# Designing a minibinder against a DUF6950 family protein

The target was a DUF6950 family protein from Azorhizobium sp. AG788.

Target sequence: MAEVSDIAGYMQAAATKRFAWGARFSGSQDCCTFAWDWVALRTGVDAMADLRGRYGDMQEALSLLRANGCETLSEAVRQGAARAGLVETAQPRLGDIGLVAMDMEDGRLGAEVLCVRLSTAWAAPTVRGVAETRAPASICWRVP

Starting minibinder: MELYPGTIYVEVYMGEDGLTRADLERAGAHPVRYSLRPEQLPDFLRVVREAAERKDLSVVLEIKPP

Predicted starting complex, target first:
């Protein structure tokens, strides 16, 4: 189970990165690579290995998921979680990942976002800052 | 957790048409809190305003300096 200092260090390191879909540039990340890079650090399995760098916007990301047999982000995350050996949990703990519906600053209401669990909130980087919400995750996976 | 020197927190509620914060909370909306570098605030506010106008949304913001 992650310690507060582990998450804080990860968040601070991630804060130095720019937002870019697909993490296509050196020193960049998006919400998916943010969450899956954390999982890779904890488990050694990189669920983004065959996706990173292959999309440059949300529409391309969705098309890539469909090409890989997934209709939704939820389906893709379930596959990645299984690949990394993560189990679902109803009780989020520090360092877990989860899918959270967030009302984003660009007007996308109820957008499904892959997040990392902090002490009392779910967090993800966005184009304009790091977003946090206390909304519940629809699905949460335990990250060891 | 303060991610940046001088982090600015902006707590945002969004909803359709002229809803108040109380209306949004009653509907089960959860605010999203953004951690911004100070230099990001003007662009952030512009994007929120433009999105609200484009999509005819009500927006409530609470800005909390560091």
């Amino acid at each position: 189970m992650a310690e507060v200092s582990d998450i804080a260090g990860y968040m601070q390191a991630a804060a130095t990165k720019r937002f870019a879909w697909g993490a296509r540039f050196s020193g960049s990340q998006d919400c998916c690579t943010f969450a899956w890079d954390w999982v890779a650090l904890r488990t050694g399995v990189d669920a983004m290995a065959d996706l990173r760098g292959r999309y440059g916007d949300m529409q391309e990301a969705l098309s890539l998921l469909r090409a890989n047999g997934c209709e939704t982000l939820s389906e893709a995350v379930r596959q990645g979680a299984a690949r990394a050996g993560l189990v679902e949990t109803a009780q989020p703990r520090l360092g877990d990942i989860g899918l959270v519906a967030m009302d984003m600053e660009d007007g996308r209401l109820g957008a499904e976002v892959l997040c990392v669990r902090l002490s009392t909130a779910w967090a993800a980087p966005t184009v304009r800052g790091v977003a946090e919400t206390r909304a519940p995750a629809s699905i949460c996976w335990r990250v060891p | 957790m303060e991610l940046y020197p001088g982090t600015i927190y902006v707590e945002v509620y969004m909803g359709e048409d002229g809803l108040t914060r109380a209306d949004l909370e009653r509907a089960g909306a959860h605010p999203v809190r953004y951690s911004l570098r100070p230099e990001q605030l003007p662009d952030f506010l512009r994007v929120v305003r433009e999105a609200a106008e484009r999509k005819d949304l009500s927006v409530v913001l609470e800005i909390k300096p560091p």

Every structure and outcome here came from a model's prediction, not from an experiment.

## The binder's sheet and nearby loops

Step 1 was M14N. In the binder's first strand, M14 rested against the target's M104, E105, G107 and L109. The substitution was predicted to favor binding, and the variant became the parent sequence. N14 left those contacts and hydrogen-bonded to the target's D103. A small polar side chain plausibly suited this acidic loop better than methionine.

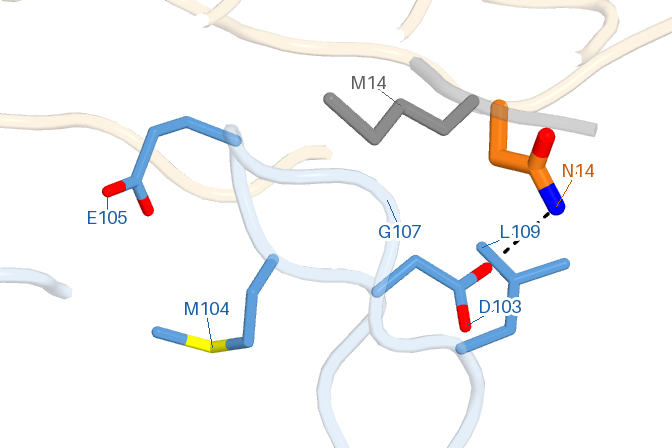
M14N, with the old side chain in gray, the new one in orange, and target residues D103, M104, E105, G107 and L109 in blue. Throughout, dashed lines are the polar contacts of just the one model drawn; some don't hold up in repeat predictions, and the text doesn't count them.

Step 2 was Y34F, in the third strand. The binder's Y34 lay against the target's E105 and A131, hydrogen-bonding to both the side chain and backbone of E105. Following the substitution, predicted binding was far worse than the parent's, and it was dropped. The model could not place the binder with confidence. Only a hydroxyl had been removed, so this particular parent probably relied on it for anchoring.

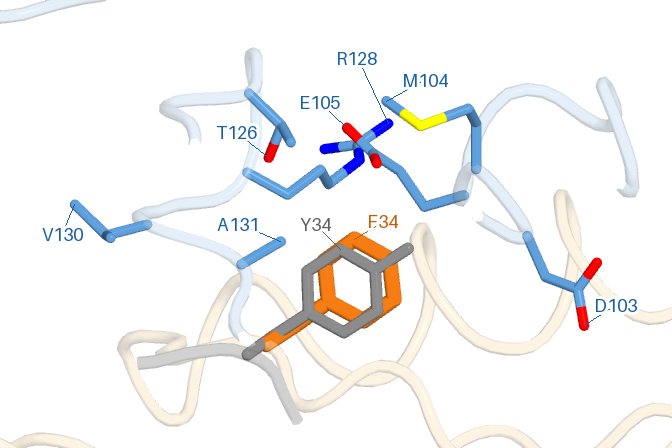
Y34F among target residues D103, M104, E105, T126, R128, V130 and A131.

Step 3 combined Y4R, N14P, H30E and V32T. The binder's Y4 touched the target's A15, N14 bonded to D103, H30 lay along R134 to P136, and V32 met M102 and A131. This variant fell far short of the parent in predicted binding and was discarded. No reliable complex emerged. Proline may have disrupted the first strand, or threonine a nonpolar contact, but no single substitution could be blamed.

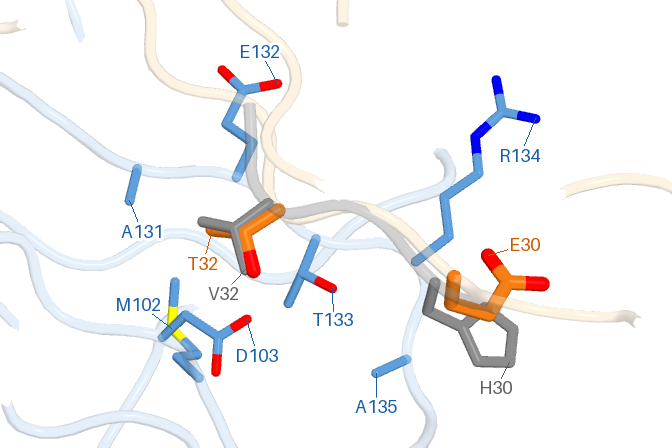
V32T and H30E near target residues M102, D103 and A131 to A135.

Step 4 was L57R, at a binder loop position that only grazed the target's E105. It appeared unfavorable to binding in the model and was not kept. R57 reached the target's L109, but the binder's R33 lost its salt bridge to E132, and R37 its hydrogen bond to the backbone of A15. Those losses may have outweighed the new contact.

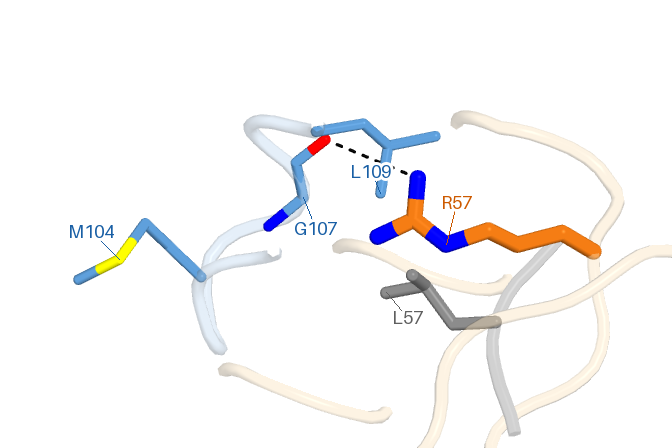
L57R near target residues M104, G107 and L109, with the old binder superimposed on the new pose.

Step 5 was L36S. This leucine, in the binder's third strand, just brushed the target's R128 and G129. With serine there, the target was expected to be bound far more weakly, so the parent stood. The binder's placement became uncertain. Since leucine touched so little of the target, its bulk may have mattered for supporting the binder's own structure.

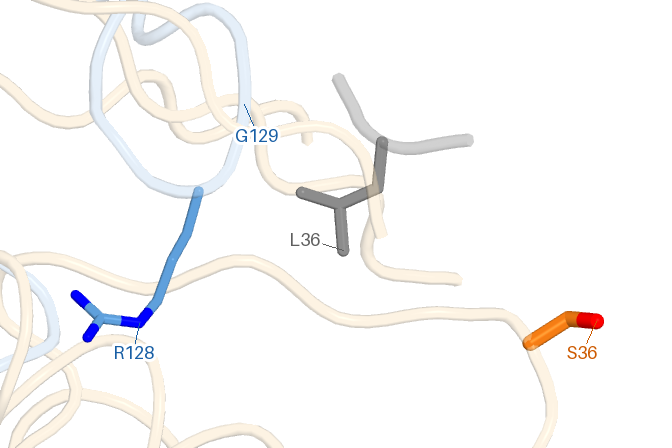
L36S near target residues R128 and G129, with the variant superimposed on the earlier pose.

Step 6 was A22V, in the second strand, where alanine had no lasting contact with the target. The variant outperformed the parent in predicted binding and replaced it. V22 also stayed clear of the target, but the binder's R26 now formed a salt bridge with D103 and leaned on L109, while M1 and L3 gave up contacts around the target's A8 and M11. Valine favors strands, so it may have steadied the segment leading to R26.

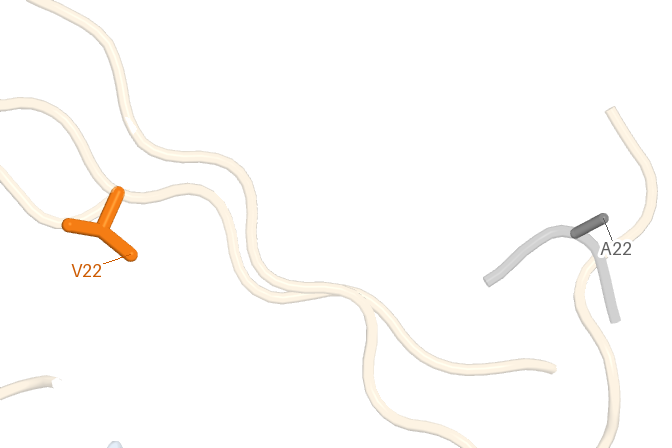
A22V, with the old binder superimposed on the new pose and no target residue close enough to draw.

Step 7 was E11N, at a first-strand position that did not engage the target. It seemed inconsequential for predicted binding, and E11 stayed. Asparagine made no regular contact either, so the interface apparently had little use for this charge.

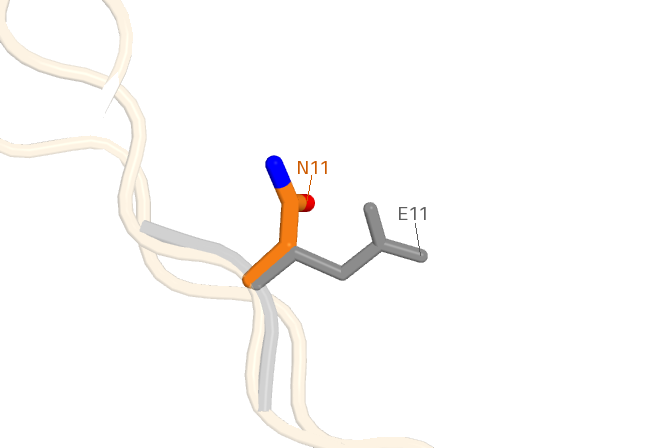
E11N, with no target residue close enough to draw.

## Around the target's D103 and R128

Step 8 was R26Y, replacing the binder's loop arginine that paired with the target's D103 and touched L109. Afterward, modelled binding was worse than the parent's, and arginine was retained. Tyrosine still touched both residues but could not form the salt bridge. The binder's V32 also traded M102 for A131, and K55 gained a hydrogen bond to the backbone of G107. The comparison suggested that position 26 needed charge as well as bulk.

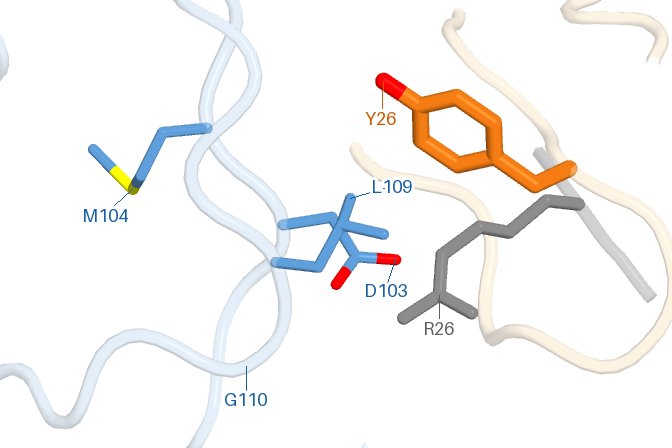
R26Y beside target residues D103, M104, L109 and G110.

Step 9 combined L24K, A29T, S35M and Q40E. The binder's L24 touched the target's E105, A29 grazed D103, S35 bonded backbone to backbone with V130, and Q40 skimmed V127 to G129. The variant underperformed the parent in the prediction and was set aside. M35 kept the backbone bond and added contact with V130, and T29 settled against D103, but K24 made only light contact and E40 none that lasted. The binder's R26 lost its hold, and its R37 came near the target's like-charged R18. Either could have hurt, though the responsible substitution was unclear.

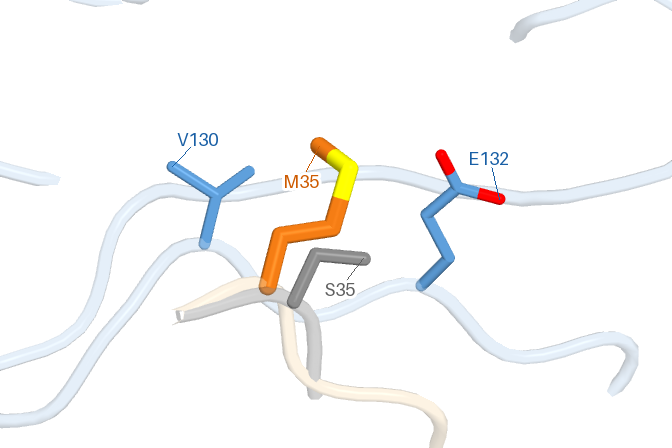
S35M beside target residues V130 and E132.

Step 10 was L36Y, again changing the binder leucine that brushed the target's R128 and G129. It was computed to be strongly unfavorable to binding and was rejected. Y36 pressed against both residues and hydrogen-bonded to E105, while the binder's Q40 engaged R128. However, Y34 lost its bond to the E105 side chain, F44 left R128, and V47 left E105. With serine also faring badly, position 36 seemed to need a nonpolar side chain of about leucine's size.

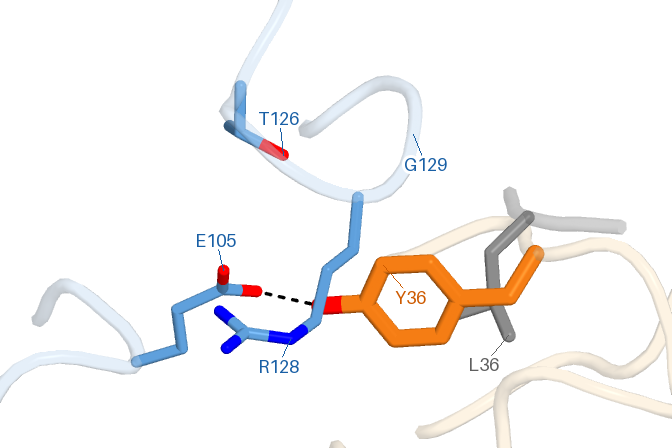
L36Y among target residues E105, T126, R128 and G129.

Step 11 combined L24N, R26E, P31I and K55F. The binder's L24 touched the target's E105, R26 paired with D103, P31 made a backbone hydrogen bond to T133, and K55 rested on G107. Following these substitutions, binding was predicted to be much poorer, and none was kept. The model found no dependable arrangement. Glutamate facing D103 would turn attraction into repulsion, a plausible cause that this step could not isolate.

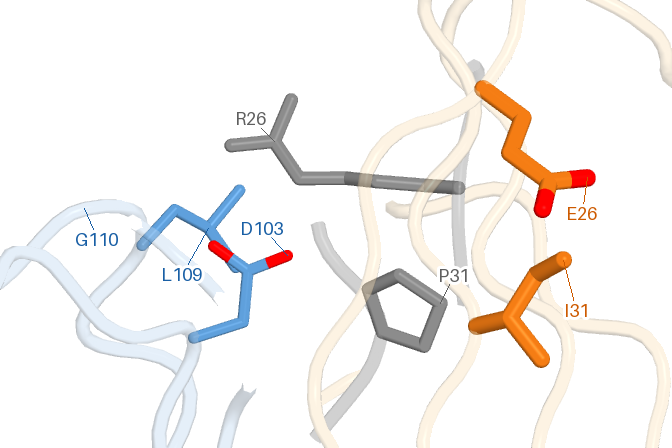
R26E and P31I, with target residues D103, L109 and G110 drawn and the variant superimposed on the earlier pose.

## The binder's helix and the target's acidic loop

Step 12 was R54D. From the binder's helix, R54 hydrogen-bonded to the backbone of the target's D106. The variant roughly matched the parent in predicted binding and was not adopted. D54 made no lasting contact, which suggested that the arginine's bond had contributed little.

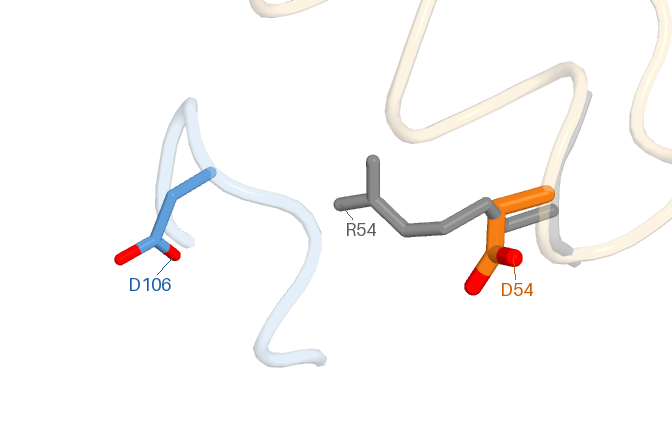
R54D near the target's D106.

Step 13 combined L24A, A29L, D43N and F44L. The binder's L24 touched the target's E105, and A29 grazed D103. In the helix, D43 formed a salt bridge with R128, and F44 lay against E105 and R128. Together the substitutions appeared highly unfavorable to modelled binding, so the parent remained. The binder shifted: A24 lost contact, L29 still only grazed D103, N43 merely skimmed V127 and R128, and L44 kept only R128. R26 also disengaged. Losing salt bridges on both sides probably hurt, although the individual effects were inseparable.

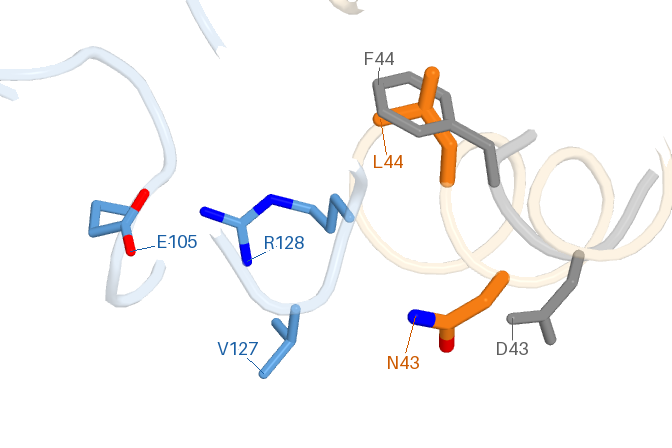
F44L and D43N near target residues E105, V127 and R128.

Step 14 was A29D alone, at the binder loop position that lightly touched the target's D103. With it, the target was expected to be bound far less well, and alanine stayed. D29 made no persistent contact, and R26 lost both D103 and L109, despite new contacts elsewhere with the target's A15, E132 and R134. The added carboxylate may have repelled D103 or diverted R26.

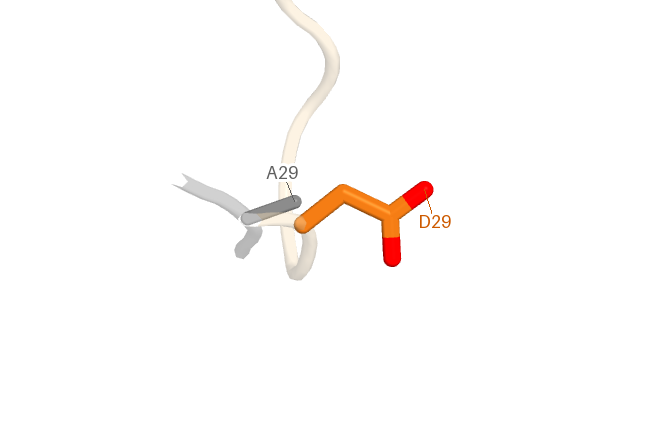
A29D, with the old binder superimposed on the new pose and no target residue close enough to draw.

Step 15 combined R26E, R33N, K55D and L57F. The binder's R26 paired with the target's D103, R33 bonded backbone to backbone with E132, K55 touched G107, and L57 grazed L109. This variant trailed the parent badly in predicted binding and was discarded. No trustworthy complex was obtained. Removing positive charges and adding negative ones probably clashed with this acidic surface, though no one substitution was shown to be responsible.

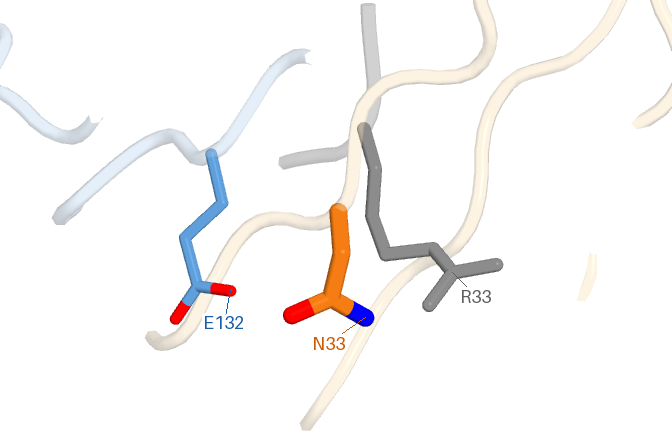
R33N beside the target's E132.

Step 16 was V48R, where the binder's helix met the target's E105. It made little apparent difference to predicted binding and was not carried forward. R48 touched E105 without forming a salt bridge, so an opposite charge nearby was evidently not enough. The binder's Y34 gained contact with M104, while Y34, F44 and V47 lost the same interactions as in step 10. Those losses alone therefore seemed unable to explain the earlier large drop.

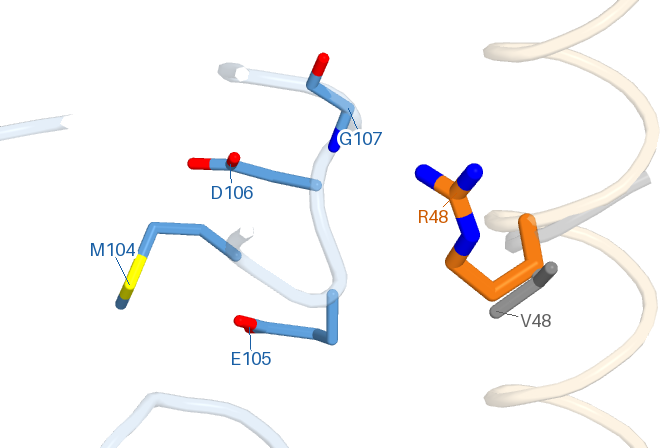
V48R beside target residues M104, E105, D106 and G107.

## The binder's strands and ends

Step 17 was V32R. In the binder's third strand, V32 nestled against the target's M102 and D103. After the substitution, computed binding was far worse, and valine was retained. R32 hydrogen-bonded to the backbone of D103 but gave up the M102 contact, and R26 disengaged. New contacts with the target's Q12, A15 and R134 did not compensate. A long, charged side chain probably fitted poorly where a compact, nonpolar one had sat.

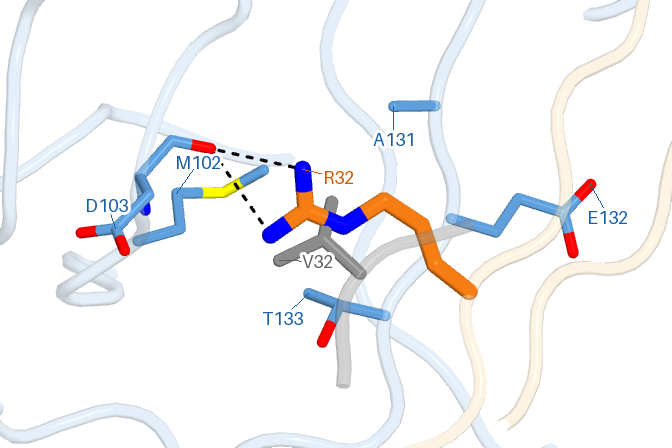
V32R among target residues M102, D103, A131, E132 and T133.

Step 18 combined E2P, Y4R, Y34F and E62H. The binder's E2, Y4 and E62 had no regular target contacts. Y34 hydrogen-bonded to the target's D103 backbone and to E105, and touched T126 and A131. The variant surpassed the parent in predicted binding and became the new parent sequence. F34 sat against M104 and A131 without hydrogen bonds, F44 left R128, and the other new residues stayed off the target.

Y34F alone had fared very badly in step 2. Perhaps the R26 salt bridge, acquired since then, made the hydroxyl dispensable, or the accompanying substitutions compensated. The contacts did not explain the gain, and no single substitution could take the credit.

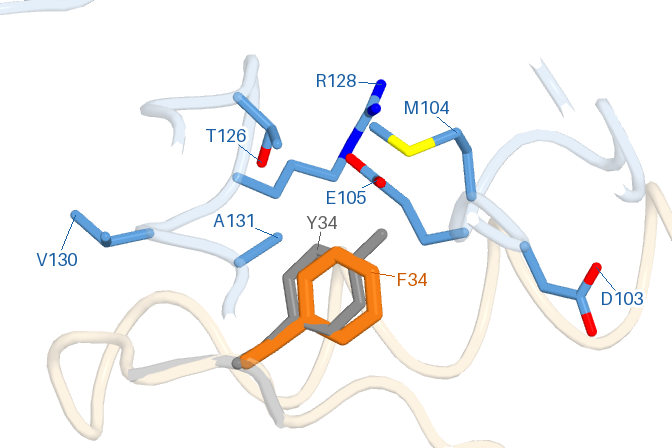
Y34F among target residues D103, M104, E105, T126, R128, V130 and A131.

Step 19 was K64D, near the binder's C-terminus, where lysine did not engage the target. The substitution seemed neutral for predicted binding, and the parent was kept. D64 also stayed off the target, although the binder's L24 gained contact with E105. The charge reversal was probably too remote to matter.

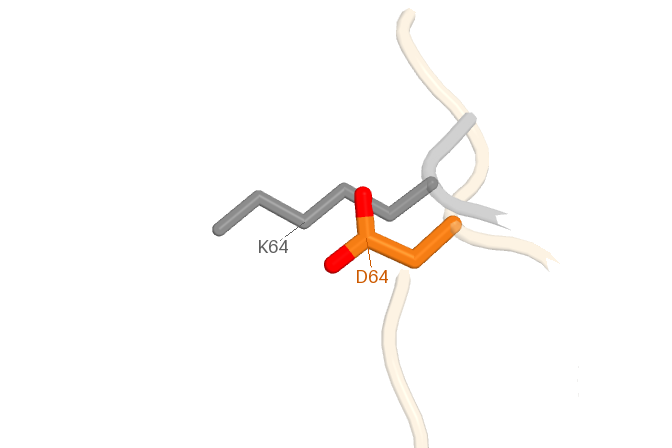
K64D, with no target residue close enough to draw.

## The complete interface

The best design came from step 18 and carried E2P, Y4R, M14N, A22V, Y34F and E62H. It was predicted to bind far better than the starting minibinder, with a confidently modelled interface.

Final sequence: MPLRPGTIYVEVYNGEDGLTRVDLERAGAHPVRFSLRPEQLPDFLRVVREAAERKDLSVVLHIKPP

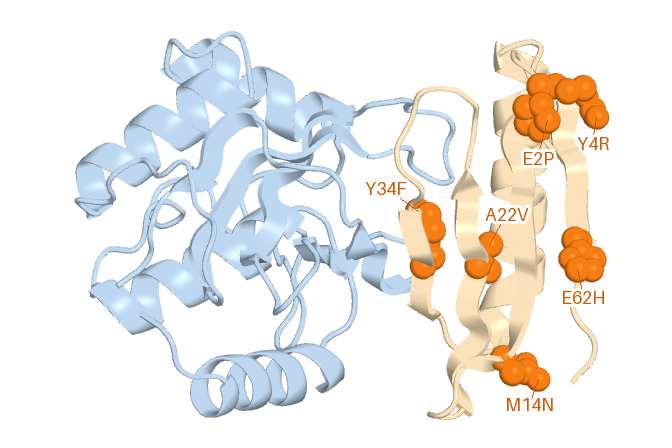
The final complex, with the target in pale blue, the binder in pale orange, and side chains that differ from the start as orange spheres.

The predictions favored a binder that paired its third strand with the target's strand while holding the neighboring acidic loop. Backbone hydrogen bonds joined the binder's P31, R33 and S35 to the target's T133, E132 and V130. Beside them, a compact nonpolar residue at binder position 32 met M102, and an aromatic ring at 34 met A131. Whether that ring needed a hydroxyl depended on the surrounding sequence.

The most consistent preference was for the binder's R26 to pair with the target's D103: every variant that lost this salt bridge was predicted to bind worse. Valine at 22, asparagine at 14 and leucine at 36 were also favored, despite little direct contact in the final complex. On the binder's helix, D43 paired with the target's R128, while F44, V47, V48 and A51 covered E105 and D106. Positions 11, 48, 54 and 64 tolerated the changes tried.

The predictions argued against acidic residues near the target's D103, arginine at binder positions 32 or 57, and serine or tyrosine at 36. They favored protecting the strand pairing and the R26 salt bridge over adding contacts at their expense.